# Substitutions in a minibinder against a bacterial Rieske protein

A tryptophan set between a proline and a histidine in a loop is the most distinctive residue of this site. The target is a bacterial Rieske 2Fe-2S domain-containing protein, and the binder is a helical minibinder of 91 residues. All structures and outcomes here are model predictions, so experiments might show something different.

Target sequence: MSSKRRVRLAAVGDVAEGEGRVIETQGKELALFNVDGTYYVIDNMCAHRGGPLGEGELDGRIVSCPWHDWRWDVTTGANANNPAVKMACFPVTVEQGAIFVDLL

Starting binder: GPSPAERRRRRAKRKALRRLEILREYLEMMLAQGDRAAEHHSIEDARNTLRKLERFRRKSRDPEVHAFIDEVERMARRLLRMLEEQARAAQ

A model of the two together, with the target as the first chain:
């Protein structure tokens, strides 16, 4: 309750199924993905060297970083090859045609 | 107007070109670092980039995409050579 900030990122439909987008908000860069009609948000900066994950190729729930092809499950934040490496994930809600994220 | 299959091909082409553009811009930045490139990019990172480009080449038959892959590959190989020279000089 007391530590969350809910922020509007986009309208439903702004990001097509199978696509990602970089969104800058509240001093953060976030990557928003549409996986089979469900939206997910992770940190945009790849944990490897900071590549923009929102610009990466999305195959199902796995995004590949455009710089060095590190692969991340956008639904959990886990690296596909080394699950001990995790990206921050942020809770997403859809309300009245808008996509919101809870920042921590 | 264009068929659904043609629309899918056009979208795939635009995405491929955009991702190649992002990679080219990154490689330009790394090449511009000169002697400091190893602070931001490893030999293994350069090899991963080359493997990524080979995957892009297998996914597309589009001549414009292949021409762009060729350009980006030349940059990635130049970076790899630069990093390899730096590693030898440090030994």
């Amino acid at each position: 309750m007391s530590s969350k900030r809910r922020v509007r990122l986009a309208a439903v439909g702004d990001v097509a199924e199978g696509e990602g987008r970089v969104i800058e908000t509240q001093g953060k860069e976030l990557a928003l993905f549409n996986v089979d009609g469900t939206y997910y948000v992770i940190d945009n900066m790849c944990a490897h060297r900071g590549g923009p994950l929102g610009e990466g190729e999305l195959d199902g729930r796995i995004v590949s970083c455009p710089w060095h092809d590190w692969r991340w499950d956008v639904t959990t934040g886990a690296n596909a090859n080394n699950p001990a490496v995790k990206m921050a994930c942020f809770p997403v809600t859809v309300e009245q045609g808008a996509i919101f994220v809870d920042l921590l | 107007g264009p068929s659904p299959a043609e629309r899918r091909r056009r979208r795939a082409k635009r995405k491929a070109l955009r991702r190649l553009e992002i990679l080219r811009e990154y490689l330009e930045m790394m090449l511009a670092q000169g002697d400091r490139a190893a602070e931001h990019h490893s030999i293994e990172d350069a090899r991963n980039t080359l493997r990524k480009l080979e995957r892009f080449r297998r996914k597309s038959r589009d001549p414009e995409v292949h021409a762009f892959i060729d350009e980006v590959e030349r940059m990635a190989r130049r970076l790899l050579r630069m990093l390899e020279e730096q590693a030898r000089a440090a030994q």

That tryptophan is target W67, flanked by P66 and H68. Two binder helices meet this loop, while basic binder side chains reach the target's acidic E19, E55, E57 and D69. Each step modifies the working design, meaning the best so far, and is compared with it.

## Step 1: I22R + R55Y

Binder I22, in helix 1, rests against target E55 and P66, while R55, in helix 2, forms a salt bridge with target D69. The pair comes out far behind in the prediction. No reliable bound arrangement emerges. Crowding a charge into a packed spot and removing a salt bridge could both hurt, but their effects cannot be separated.

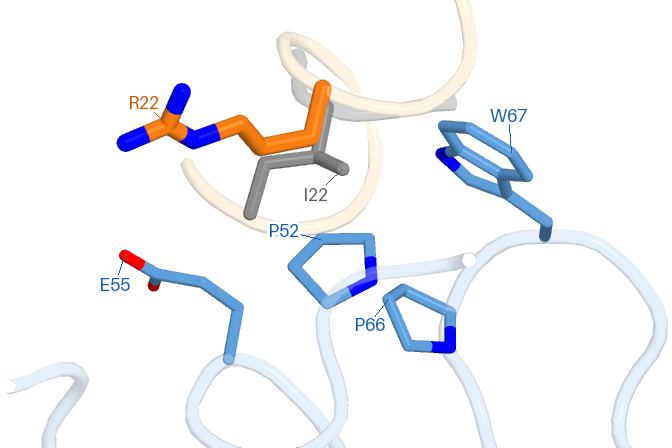
I22R laid onto the earlier design's pose, with the old side chain gray, the new one orange, and target P52, E55, P66 and W67 blue. Throughout, dashed lines are the polar contacts of just the one model drawn; a bond that most other predictions lack is treated as absent in the text.

## Step 2: T49I

Binder T49, in helix 2, hydrogen bonds to the backbone of target W67. The substitution is computed to be favorable and is carried forward. Isoleucine gives up that bond and lies against target H68, suggesting that nonpolar contact with the ring is worth more here.

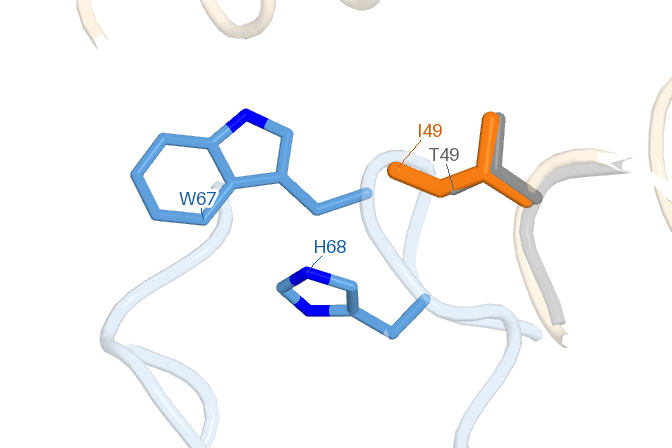
T49I beside target W67 and H68.

## Step 3: K15G + K52M

Binder K15, in helix 1, only grazes target E19 and G20 in this model. K52, in helix 2, hydrogen bonds to the target's C65 backbone, touches P66 and forms a salt bridge with D69. The prediction is about level, so neither substitution is kept. G15 has no stable contact, M52 lies against target P66 and D69, and binder R19 loses its hydrogen bonds to the target backbone. These polar contacts may be dispensable, or opposing effects may cancel.

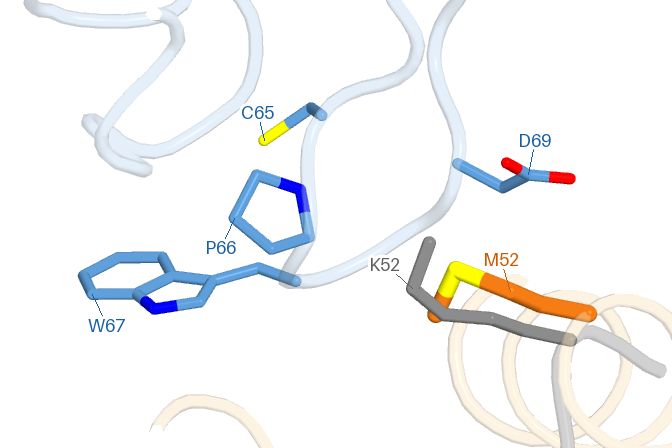
K52M with target C65, P66, W67 and D69.

## Step 4: K52M + F56K

Binder K52 still engages target C65, P66 and D69, and F56, a turn further along, brushes target E57. This combination comes out ahead in the prediction and becomes the working design. M52 rests on target D69, and K56 finds no lasting partner. Binder R19 gains contact with target G56, while binder R55 loses a salt bridge to target E57. The contacts offer no clear explanation, and neither substitution can take sole credit.

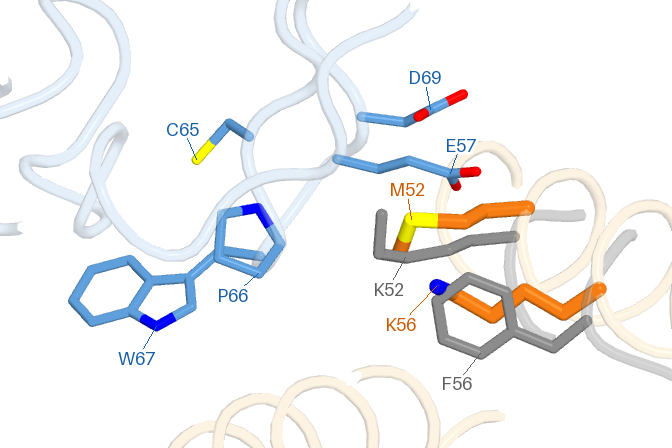
K52M + F56K with target E57, C65, P66, W67 and D69.

## Step 5: I22M

Binder I22 sits against target E55 and P66. Methionine is computed to be strongly unfavorable. It keeps the E55 contact but loses P66, and binder R19 slips off target G56. The compact, branched isoleucine probably fits the proline ring better than a long, flexible chain does.

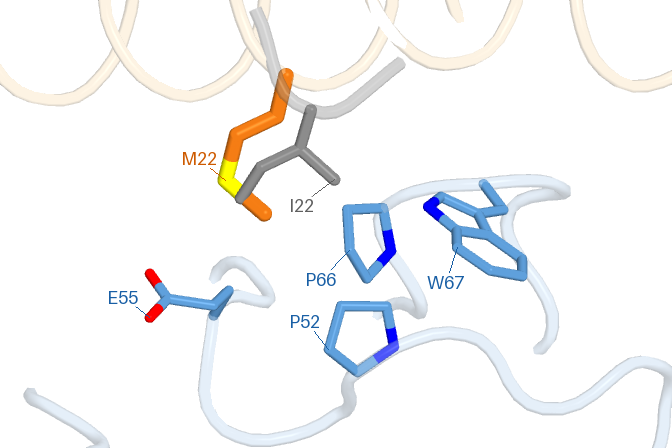
I22M near target P52, E55, P66 and W67.

## Step 6: R11N

Binder R11, early in helix 1, forms a salt bridge with target E19. The computed result hardly moves, and R11 stays. Asparagine makes no consistent contact, so the bridge seems to add little, as is common for exposed charge pairs.

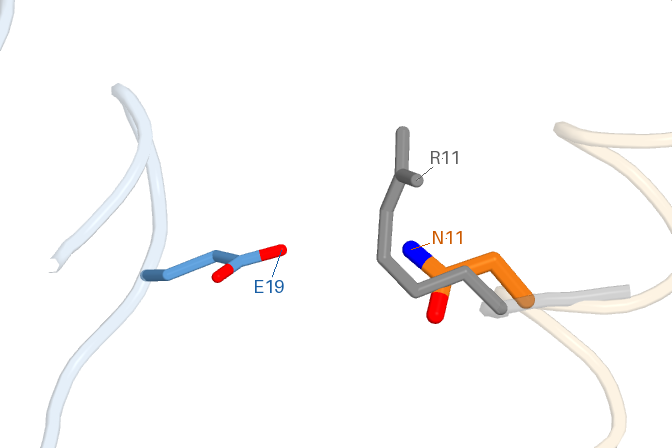
R11N and target E19.

## Step 7: Y26I

Binder Y26, in helix 1, lies against target W67 and H68 and hydrogen bonds to the latter. Isoleucine falls far behind in the prediction. The binder can no longer be placed with confidence, perhaps because a short, branched side chain cannot span both rings.

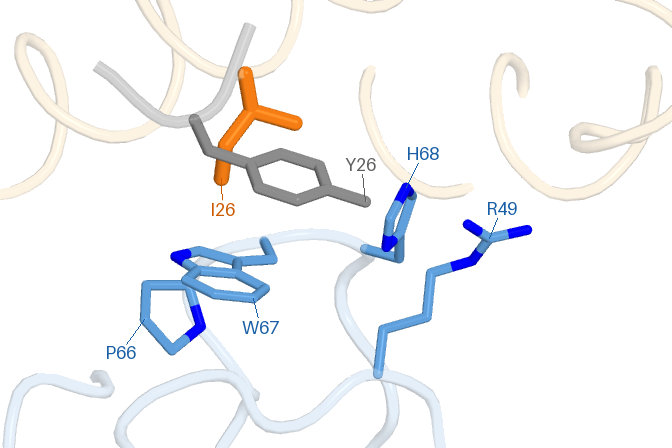
Y26I with target R49, P66, W67 and H68.

## Step 8: K15G + I49V

Binder K15 now forms a salt bridge with target E19, and binder I49 contacts target H68. The pair is computed to be roughly neutral and is not adopted. G15 loses the contact, and V49 only skims target W67 and H68. Binder R19 trades its backbone hydrogen bonds for packing against target E55. A smaller nonpolar residue appears tolerable at binder position 49, at least in this combination.

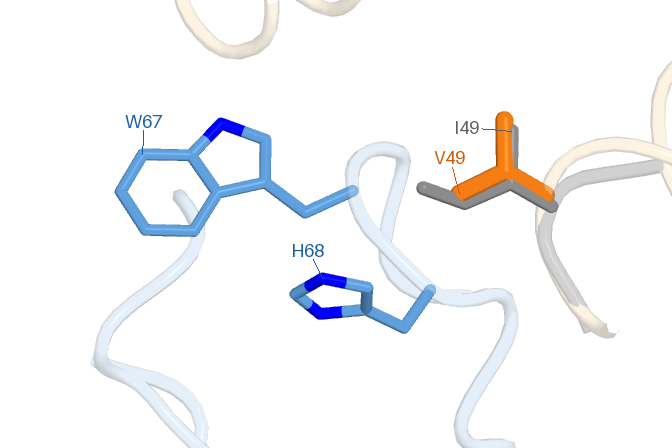
I49V beside target W67 and H68.

## Step 9: D45L

Binder D45, in helix 2, hydrogen bonds to target H48, pairs with target R49 and touches target H68. The substitution is computed to be highly unfavorable. Leucine still reaches both histidines, but it can supply neither a hydrogen bond nor a negative charge, which is the likely cost.

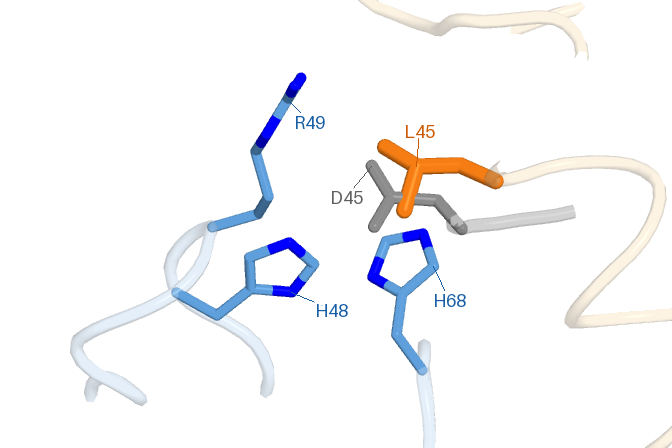
D45L among target H48, R49 and H68.

## Step 10: K15G

Binder K15 lies along target E19 and pairs with its charge. Glycine alone comes out about even in the prediction, leaving the working design unchanged. The E19 contact disappears, as does the bond from binder R19 to the target's G56 backbone. This salt bridge also looks dispensable.

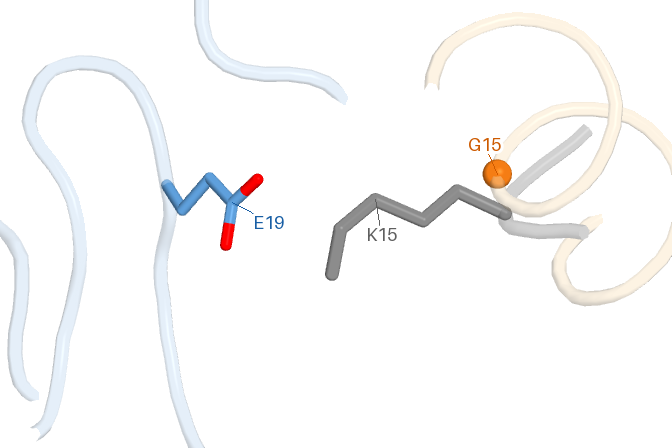
K15G and target E19.

## Step 11: Y26M

Binder Y26 covers target W67 and H68, with a hydrogen bond to H68. The prediction shows essentially no change, and tyrosine is retained. Methionine touches both rings without that bond. Set beside Y26I, this suggests that reach and fit matter more than the hydroxyl group.

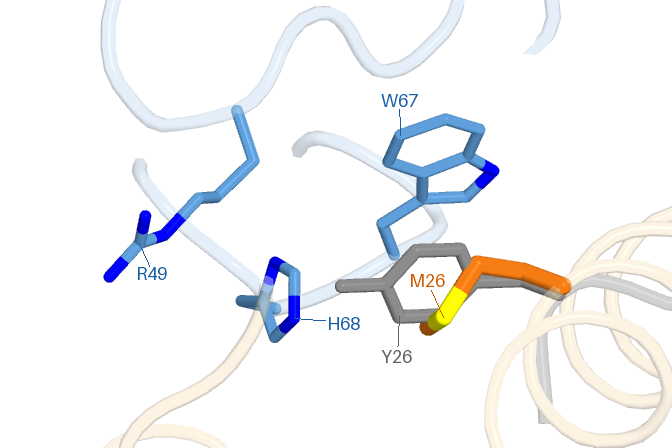
Y26M with target R49, W67 and H68.

## Step 12: N48S

Binder N48, in helix 2, makes glancing contact with target H68 and W70. Serine comes out ahead in the prediction and joins the working design. It only brushes H68, while binder R55 regains its salt bridge to target E57. A smaller side chain may let the helix settle better, though the local contacts explain little.

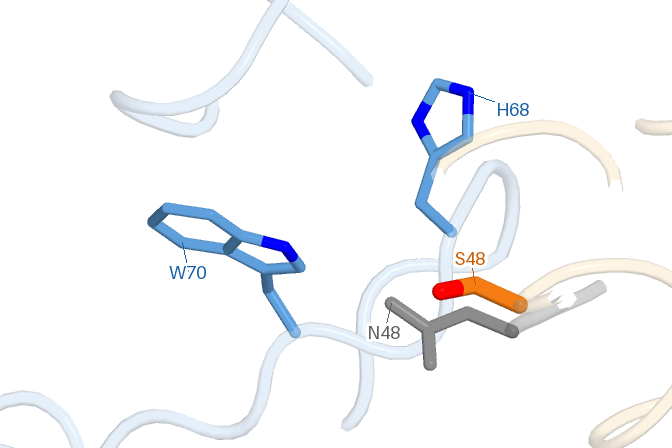
N48S near target H68 and W70.

## Step 13: D45G + I49E

Binder D45 engages target H48, R49 and H68, and binder I49 also leans on H68. Together the substitutions are computed to be very unfavorable. No dependable complex is predicted. Glycine removes the aspartate's polar contacts and may loosen the helix, while glutamate puts charge at a packing position. Either could be responsible.

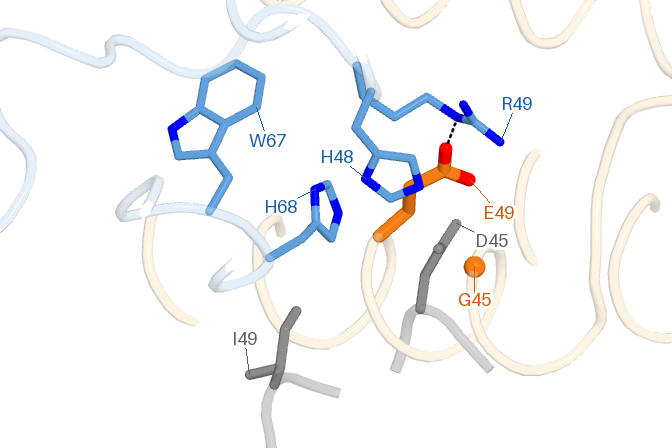
D45G + I49E with target H48, R49, W67 and H68.

## Step 14: D45L + M52R

Binder D45 links target H48, R49 and H68, while binder M52 rests against target D69. This variant lands far behind in the prediction. Its placement on the target is uncertain. D45L was already costly alone, and arginine fails to rescue it, although it could in principle pair with D69.

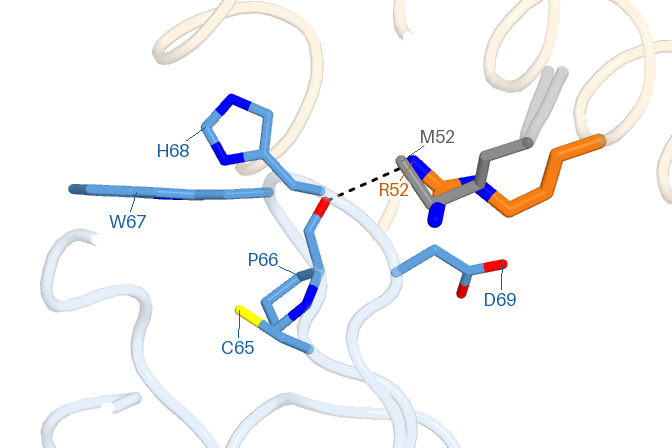
M52R with target C65, P66, W67, H68 and D69.

## Step 15: K59R

Binder K59, in helix 2, forms a salt bridge with target E57. The swap is computed to be about neutral, so lysine stays. Arginine preserves the bridge while binder R55 loses its own to E57, suggesting that either positive side chain serves.

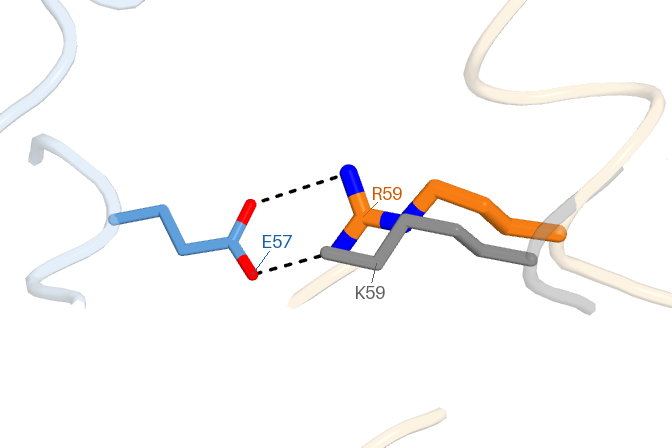
K59R and target E57.

## Step 16: K15I

Binder K15 contacts target E19 through packing and a salt bridge. Isoleucine comes out a long way behind in the prediction. It scarcely reaches E19, binder R19 loses contact with target G56, and binder M52 gains target P66. Since glycine was tolerated, the missing bridge is an unlikely cause. Branched bulk near the backbone might shift the helix, but the contacts do not settle this.

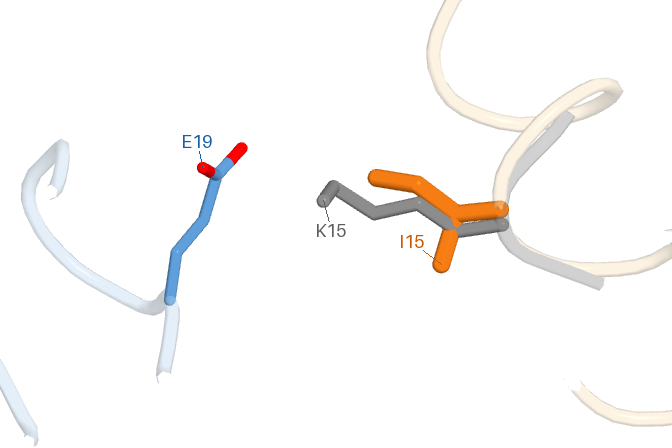
K15I and target E19.

## Step 17: H41Y

Binder H41, in the loop before helix 2, touches and hydrogen bonds to target H68. Tyrosine is computed to be unfavorable. It leaves H68 and merely grazes target R49. Binder D45 and S48 gain hydrogen bonds with H68, and M52 picks up target P66, but these apparently do not make up for the smaller ring's fit.

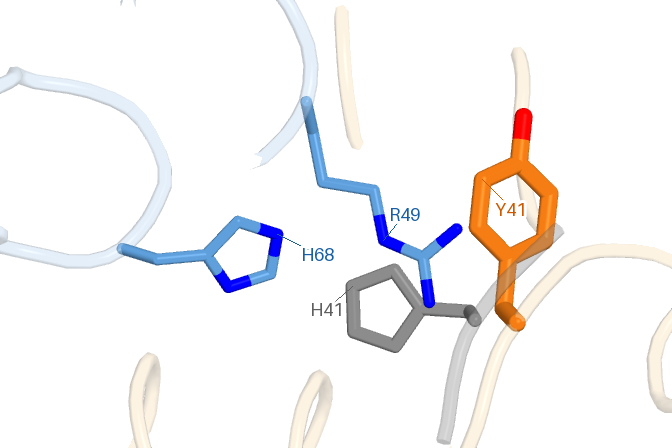
H41Y beside target R49 and H68.

## Step 18: Y26W

Binder Y26 spans target W67 and H68 and hydrogen bonds to the histidine. The prediction puts tryptophan far behind. It still touches both rings but lacks the hydrogen bond. Binder H41 loses its hold on H68, and binder R55 loses its bridge to target E57. Methionine managed without the bond, so the likelier problem is a bulky ring disturbing its neighbors.

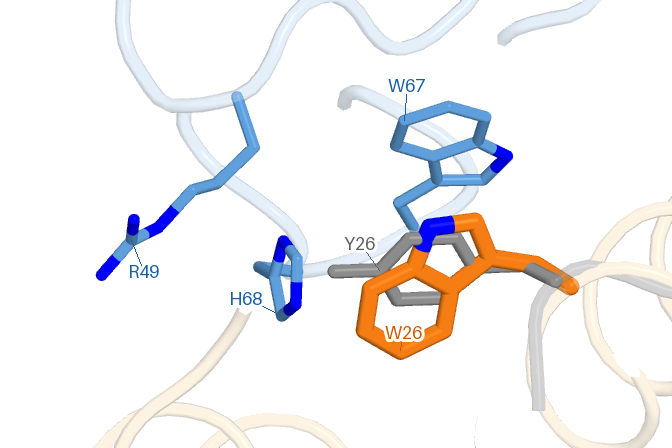
Y26W with target R49, W67 and H68.

## Step 19: L23W + R55Y

Binder L23, in helix 1, nestles against target W67, and binder R55 bridges to target E57 and D69. The pair is computed to be strongly unfavorable. No convincing bound structure results. Tryptophan may crowd W67, and tyrosine cannot form the salt bridges. Both variants containing R55Y fare badly, but neither isolates it.

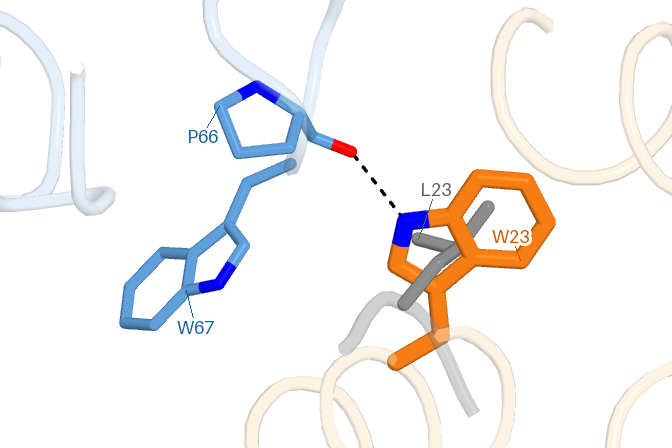
L23W near target P66 and W67.

## The resulting design

The best design carries N48S + T49I + K52M + F56K, all in helix 2. It comes out far ahead of the start in the prediction, with a confidently modelled interface.

Final binder: GPSPAERRRRRAKRKALRRLEILREYLEMMLAQGDRAAEHHSIEDARSILRMLERKRRKSRDPEVHAFIDEVERMARRLLRMLEEQARAAQ

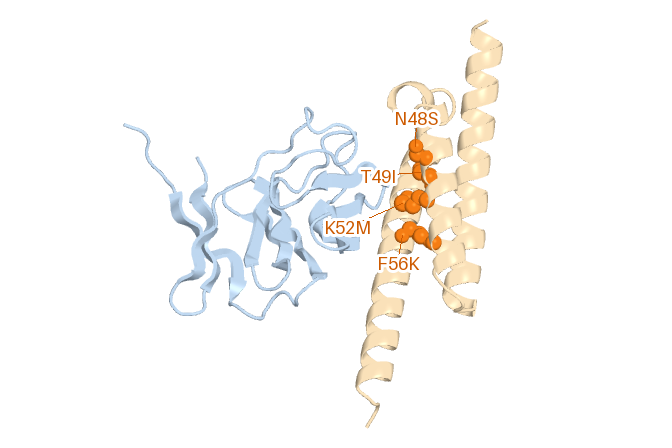
The whole final complex, with the target pale blue, the binder pale orange and the side chains that differ from the start as orange spheres.

## What this target wants from a binder

The predictions favor closely fitted packing around target P66, W67 and H68. On the binder, that means isoleucine at 22, tyrosine or methionine at 26 and a nonpolar residue such as isoleucine at 49, with leucine retained at 23. They also favor specific polar partners: binder D45 for target H48 and R49, and binder H41 for target H68.

Elsewhere in helix 2, the predictions prefer serine to asparagine at 48, and favor M52 together with K56. Positive residues at binder positions 55 and 59 complement target E57 and D69, whereas either salt bridge to target E19 can be lost individually at little computed cost.

The predictions argue against removing the binder's acid at 45, lengthening the side chain at 22, and placing isoleucine or tryptophan at 26, tyrosine at 41 or isoleucine at 15. L23W and R55Y also warrant caution, though they appear only in combinations.